Scientist: The target is the protein component of ribonuclease P from Bacteroidota: MNSQHLPKNMRVRGLKAVHTLFDLGESFFIHPFRVVYVYRGGESLQPVRLLVSVSRRNFRRAVDRNVLKRRIKEGWRKNIGPETEKLKNMDVGLIYVSKKIEQYSSIEDKIIQIIERLNHLNEGSQ

The starting binder is a nanobody, numbered sequentially along its chain: DVQLQESGGGLVQAGGSLRLSCAASGSIADFLAVGWWRQAPGKEREFVARIIDGGSIYLADSVKGRFTISIDSAENTLALQMNRLKPEDTAVYYCFAMDAFNYWGQGTQVTVSS

How does it sit?

Colleague: The structures are models, and every verdict on binding is a prediction drawn from them, with nothing measured. The binder's CDR2 and framework Phe47 lie against a target helix bearing Leu15, Val18, His19, Phe22 and Asp23. CDR1 reaches the target's Phe22, Ile95 and a basic loop around Arg56 and Arg57. CDR3 runs from that loop to the strand residues Phe29 and Arg34.

Scientist: The binder's Ile52, in CDR2, rests on the target's Val18 and Phe22. I52W would impair recognition. True?

Colleague: Not true; predicted recognition stays steady, and we keep isoleucine. Tryptophan holds both contacts and reaches the target's Leu15, but the binder's Tyr58 loses Leu15 and its Leu32 loses Ile95. Gains and losses may cancel.

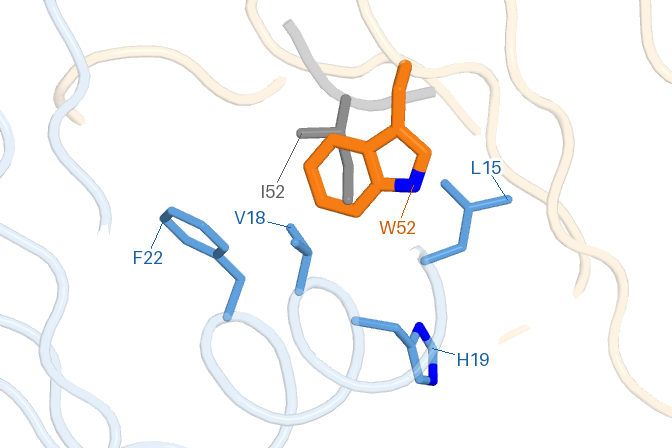
I52W beside Leu15, Val18, His19 and Phe22, with the old side chain gray, the new one orange and target residues blue. In every panel, a dashed line is a polar contact in that particular model; the text goes by what most predictions agree on, which may be fewer bonds.

Scientist: Ala100 in CDR3 touches the target's Val97, and its backbone hydrogen-bonds to Arg34. I claim A100L binds better than the working design. Agree?

Colleague: Disagree; it is predicted to bind far worse, with no reliable placement on the target. A branched, greasy side chain may fit poorly here.

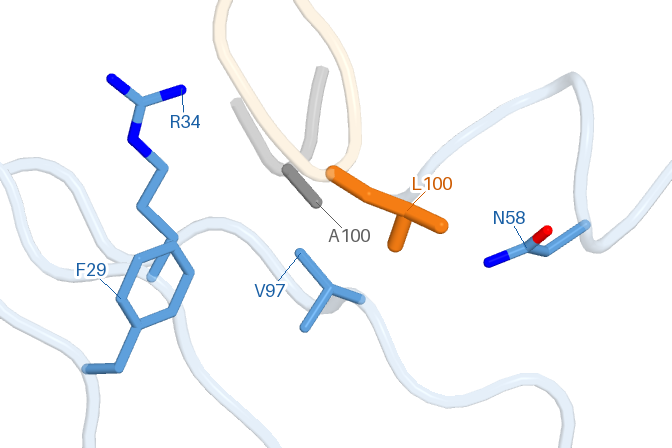
A100L with the target's Phe29, Arg34 and Val97.

Scientist: Back to Ile52, on the target's Val18 and Phe22. Is I52L a poorer binder?

Colleague: No, an equivalent one in the model, so isoleucine stays. Leucine keeps both contacts and adds the target's His19, while the binder's Tyr58 lets go of Leu15. Similar hydrophobic side chains seem to do the same job.

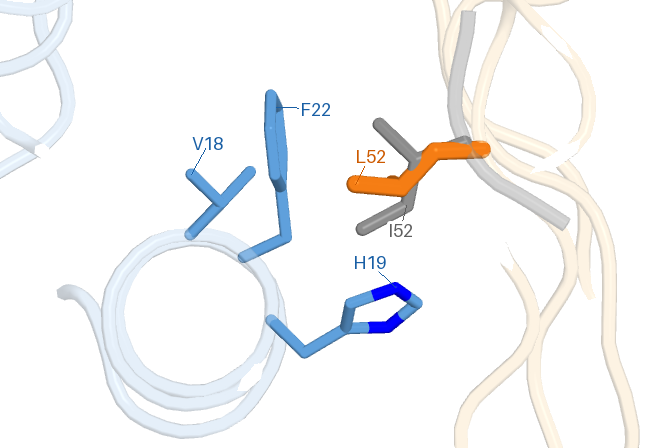
I52L with the target's Val18, His19 and Phe22.

Scientist: Arg50 in CDR2 hydrogen-bonds to the target's His19 and forms a salt bridge with Asp23. True or false: R50K would boost affinity.

Colleague: False; predicted affinity goes down, and the binding arrangement becomes uncertain. Lysine keeps the charge, so positive charge alone apparently doesn't reproduce what arginine does.

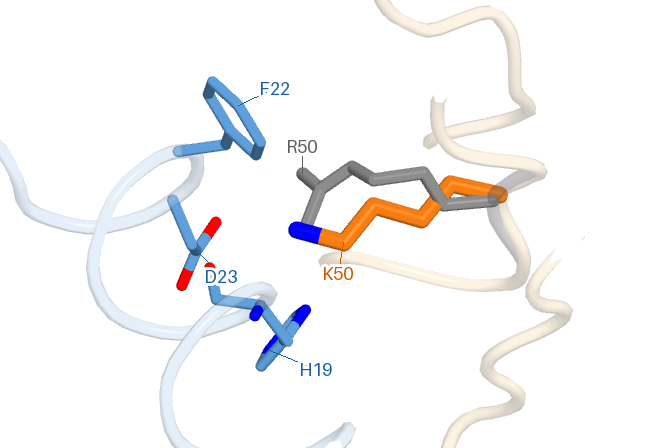
R50K laid onto the earlier pose, with the target's His19, Phe22 and Asp23.

Scientist: Asp30 in CDR1 lies against the target's Arg56 and Arg57 and pairs with Arg60. Is D30Q neutral for binding?

Colleague: No, it's predicted to be highly detrimental, and no convincing complex emerges. Glutamine is longer and uncharged, which probably suits this cluster of arginines less well.

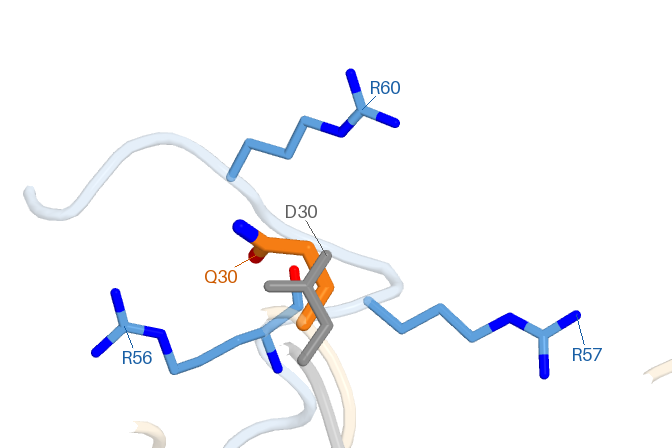
D30Q with the target's Arg56, Arg57 and Arg60.

Scientist: Leu32, also in CDR1, sits on the target's Phe22 and Ile95. How would L32Y change engagement?

Colleague: It greatly weakens modelled engagement, leaving the binder without a dependable position. A rigid aromatic ring may not fit where leucine does.

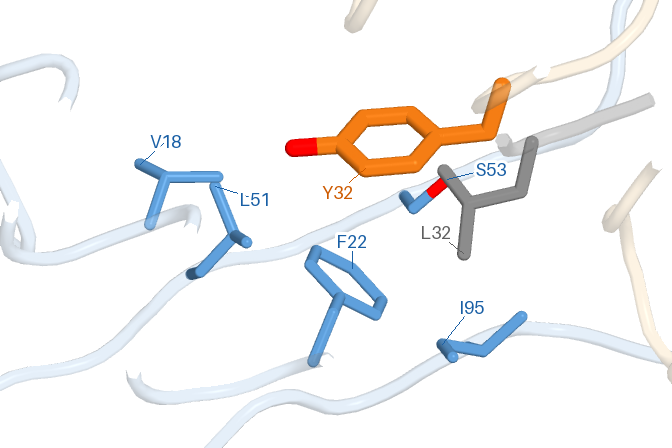
L32Y with the target's Phe22, Ser53 and Ile95.

Scientist: Asp99 in CDR3 hydrogen-bonds to the target's Ser55 and makes a salt bridge with Arg57. D99E would impair recognition. True?

Colleague: Not true; predicted recognition improves, and D99E enters the working design. Glutamate keeps the Ser55 bond, lies against Ser55 and Arg57, and bonds through its backbone to the target's Arg34, though the salt bridge goes. The extra methylene may let the loop settle better.

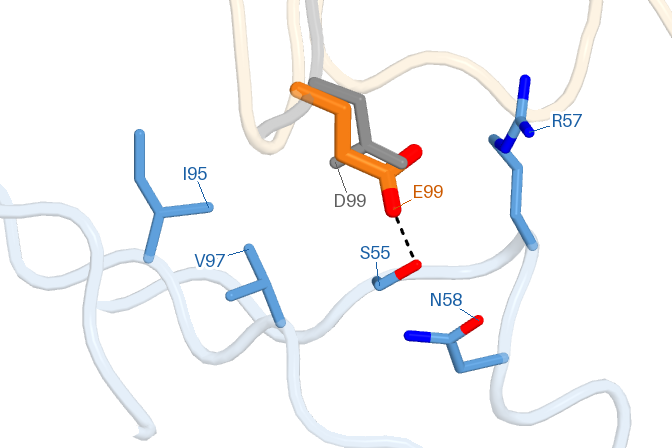
D99E with the target's Ser55, Arg57 and Asn58.

Scientist: The binder's Arg50 now touches the target's Phe22 as well as His19 and Asp23. I claim adding R50E gives a better binder. Agree?

Colleague: Disagree; it is predicted to bind worse, so arginine stays. The binder shifts, with Glu50 touching the target's Leu15 and bonding to His19. CDR1 loses contacts with the target's Arg57, Arg60 and Ile95, which may explain the cost.

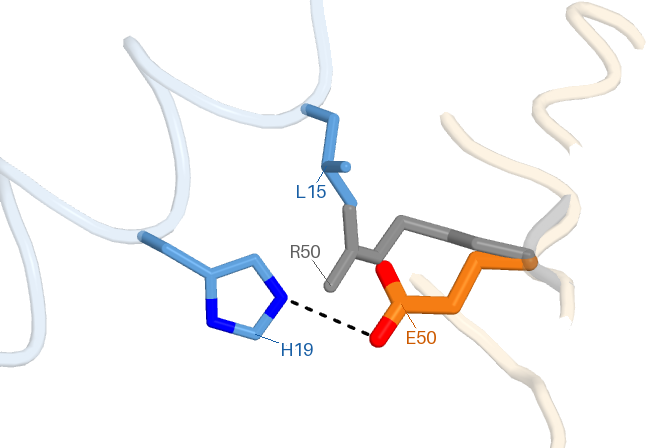
R50E with the target's Leu15 and His19, the old binder laid onto the new pose.

Scientist: Asn102 in CDR3 hydrogen-bonds to the target's Arg34. Is N102W a poorer binder?

Colleague: Yes, far poorer by prediction, and the model can't place it with confidence. Tryptophan probably sacrifices that polar bond while adding awkward bulk.

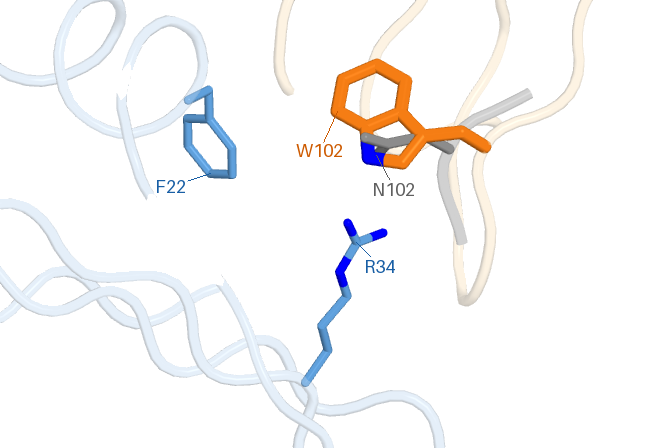
N102W with the target's Phe22 and Arg34.

Scientist: The binder's Ile52 still covers the target's Val18 and Phe22. True or false: I52D would boost affinity.

Colleague: False; expected affinity falls sharply, with no trustworthy binding geometry. Burying a carboxylate against hydrophobic side chains is likely to be costly.

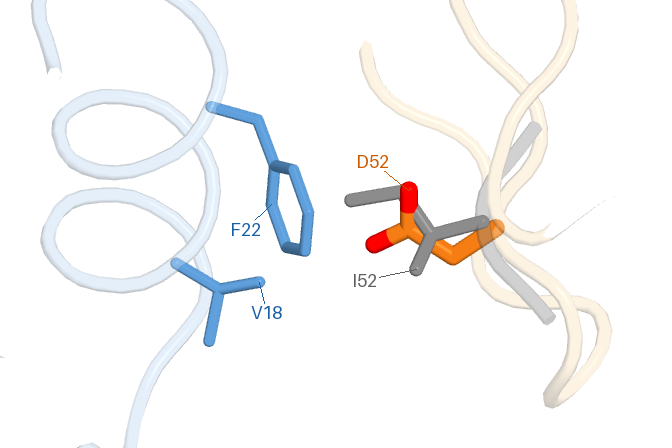
I52D laid onto the earlier pose, with the target's Val18 and Phe22.

Scientist: Take Asn102 again, with its hydrogen bond to the target's Arg34. Is N102D neutral?

Colleague: No, it's predicted to be beneficial, and it joins D99E in the working design. Aspartate has almost the same shape but makes a salt bridge with Arg34, the likely source of the gain. The binder's Arg50 also bonds to the backbone of the target's His19.

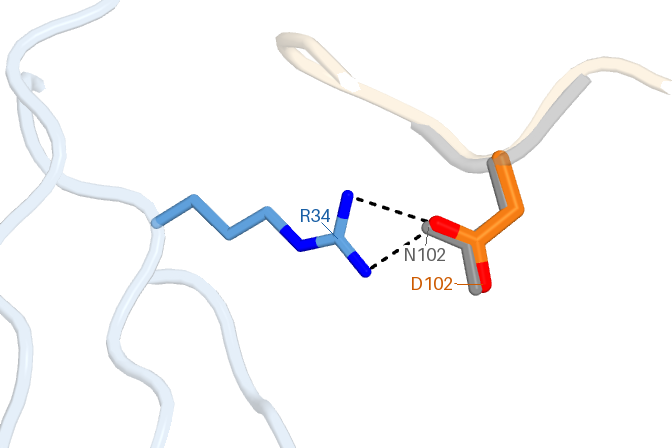
N102D with the target's Arg34.

Scientist: The binder's Ala100 now touches just the target's Val97. How would A100E change engagement?

Colleague: Computed engagement is about unchanged, so alanine stays. Glutamate keeps Val97 and adds a salt bridge to the target's Arg57, perhaps offsetting the cost of accommodating it. Size alone therefore seems unlikely to explain the leucine result.

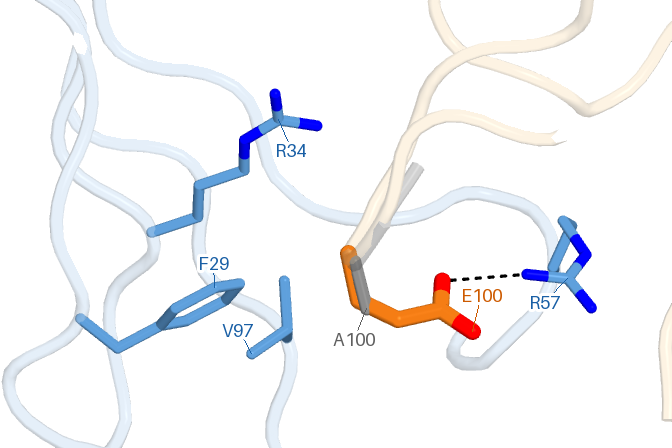
A100E with the target's Arg34, Arg57 and Val97.

Scientist: The binder's Arg50 holds the target's His19 backbone and Asp23. R50H would impair recognition. True?

Colleague: True, predicted recognition suffers. Histidine hydrogen-bonds to Asp23, which the binder's framework Trp37 now touches too, but the salt bridge and His19 bond disappear. Losing His19 may be part of the cost.

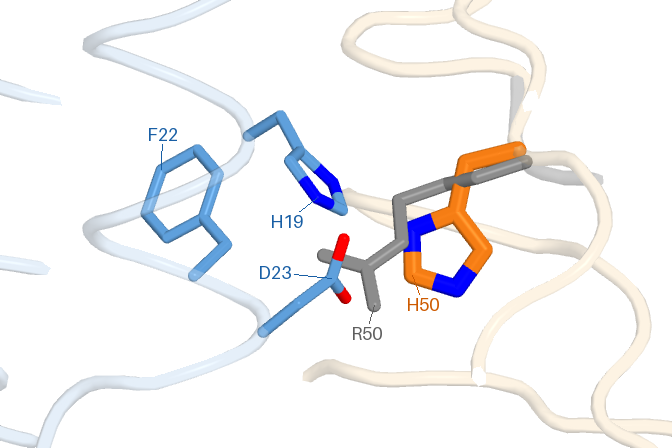
R50H with the target's His19, Phe22 and Asp23.

Scientist: Tyr58 in CDR2 lies across the target's Leu15 and His19. I claim Y58E binds better. Agree?

Colleague: Disagree; it is expected to bind much worse, and its placement is unresolved. Glutamate probably can't replace the broad surface the ring offers that helix.

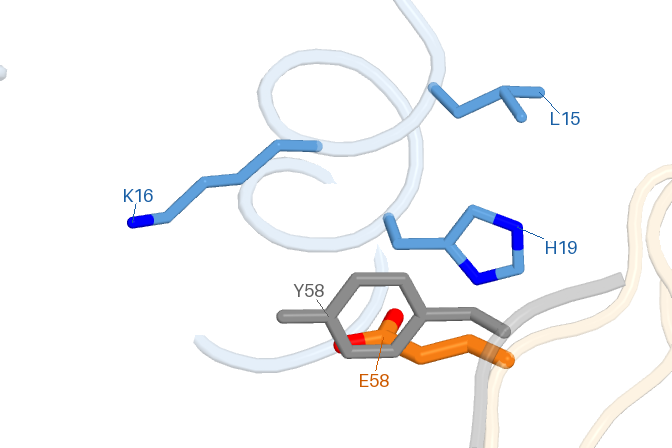
Y58E with the target's Leu15, Lys16 and His19.

Scientist: The binder's Glu99 contacts the target's Ser55 and Arg57, with a backbone bond to Arg34. Is E99W a poorer binder?

Colleague: Yes, much poorer in the prediction, with no credible docking. A bulky, uncharged ring seems ill suited to a polar spot that accepts either acid.

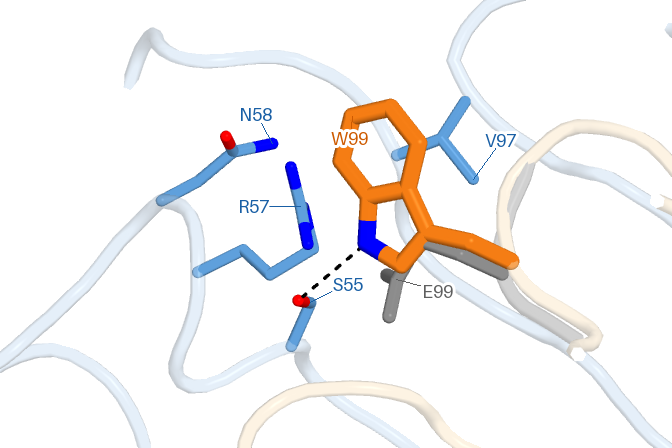
E99W with the target's Ser55, Arg57 and Val97.

Scientist: The binder's Ile52 currently meets the target's Val18, His19 and Phe22. True or false: I52P would boost affinity.

Colleague: False; modelled affinity drops steeply, and the binder finds no clear seat. Proline could distort the CDR2 backbone and cover less of the patch.

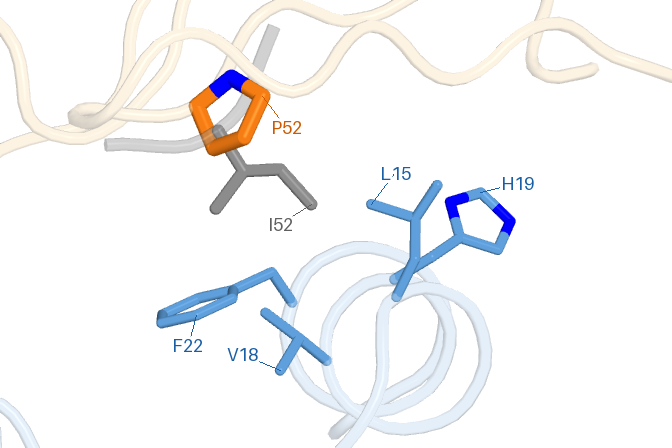
I52P with the target's Val18, His19 and Phe22.

Scientist: With N102D in place, the binder's Arg50 still pairs with the target's Asp23 and bonds to the His19 backbone. Is R50E neutral here?

Colleague: No, it's predicted to be beneficial, and the working design takes it. Glu50 hydrogen-bonds to His19, while the binder's Leu32, Trp37 and Tyr58 gain the target's Ser53, Asp23 and Lys16, respectively. That packing may outweigh having a like charge near Asp23. Only N102D separates this candidate from the earlier R50E, so perhaps its salt bridge keeps the binder from shifting.

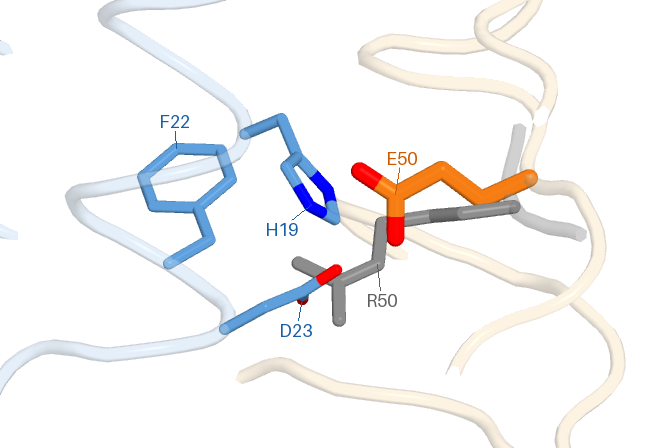
R50E with the target's His19, Phe22 and Asp23.

Scientist: In this design, the binder's Ile52 rests on the target's Val18 and Phe22. How would I52F change engagement?

Colleague: It weakens predicted engagement a great deal. Phenylalanine adds the target's Leu15 and His19, but the binder's Glu50 loses its His19 bond and Asp30 loses Arg57. The ring may disturb its neighbors. Size alone doesn't explain it, since tryptophan is tolerated, albeit in the starting design.

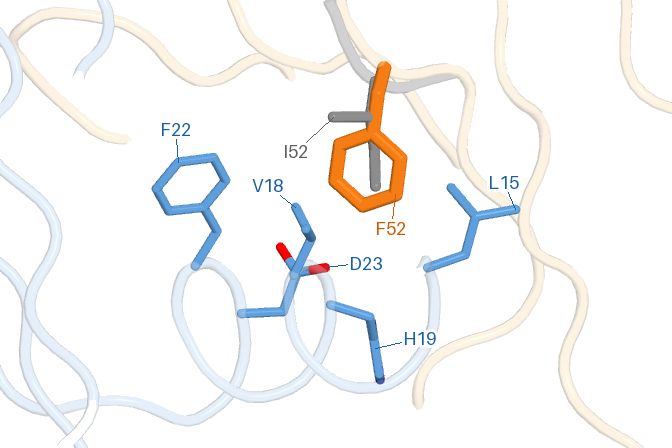
I52F with the target's Leu15, Val18, His19 and Phe22.

Scientist: The binder's Leu32 now touches the target's Phe22, Ser53 and Ile95. L32F would impair recognition. True?

Colleague: True, and severely, according to the model. Phenylalanine keeps Phe22 and Ser53 but loses Ile95, and the binder's Ile52 comes off Phe22. Together with tyrosine, that suggests the ring itself is the problem.

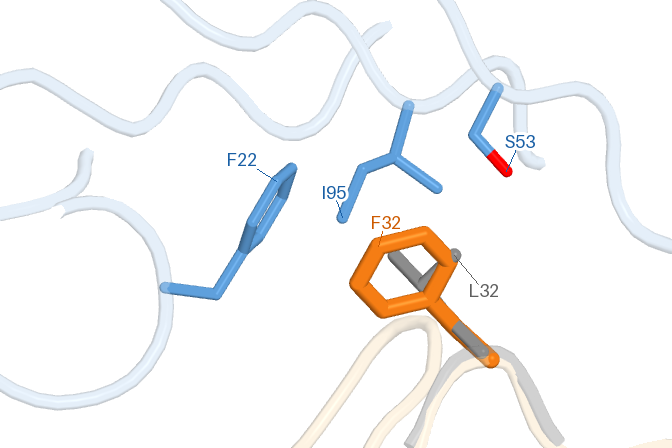
L32F with the target's Phe22, Ser53 and Ile95.

Scientist: Which design comes out best overall?

Colleague: The one carrying R50E/D99E/N102D: DVQLQESGGGLVQAGGSLRLSCAASGSIADFLAVGWWRQAPGKEREFVAEIIDGGSIYLADSVKGRFTISIDSAENTLALQMNRLKPEDTAVYYCFAMEAFDYWGQGTQVTVSS

It is predicted to bind far better than the start, though confidence in its interface is only moderate.

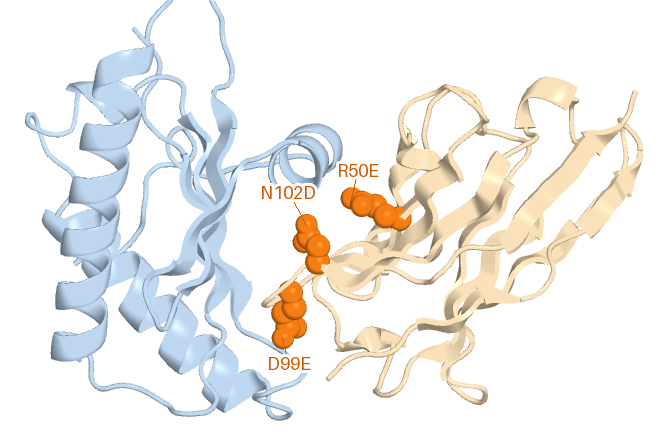
The final complex, target pale blue and binder pale orange, with side chains changed from the start as orange spheres.

Scientist: So what does this target want from a binder?

Colleague: The predictions favor acids facing its basic side: the binder's Asp30 beside the target's Arg56 and Arg57, Glu99 at Ser55 and Arg57, and Asp102 paired with Arg34. On the hydrophobic side, they favor binder leucine at 32, isoleucine or leucine at 52, and tyrosine at 58, covering the target's Leu15, Val18, Phe22 and Ile95. Alanine is enough at binder position 100. Position 50 does best when bonded to the target's His19, but glutamate beats arginine there only with Asp102 present.

In the binder, they disfavor aromatic rings at 32, tryptophan at 99 or 102, glutamine at 30, leucine at 100 and glutamate at 58. The same goes for lysine or histidine at 50, and aspartate, proline or phenylalanine at 52. Extra contacts at one position are no assurance of better predicted binding, especially when neighboring residues lose theirs.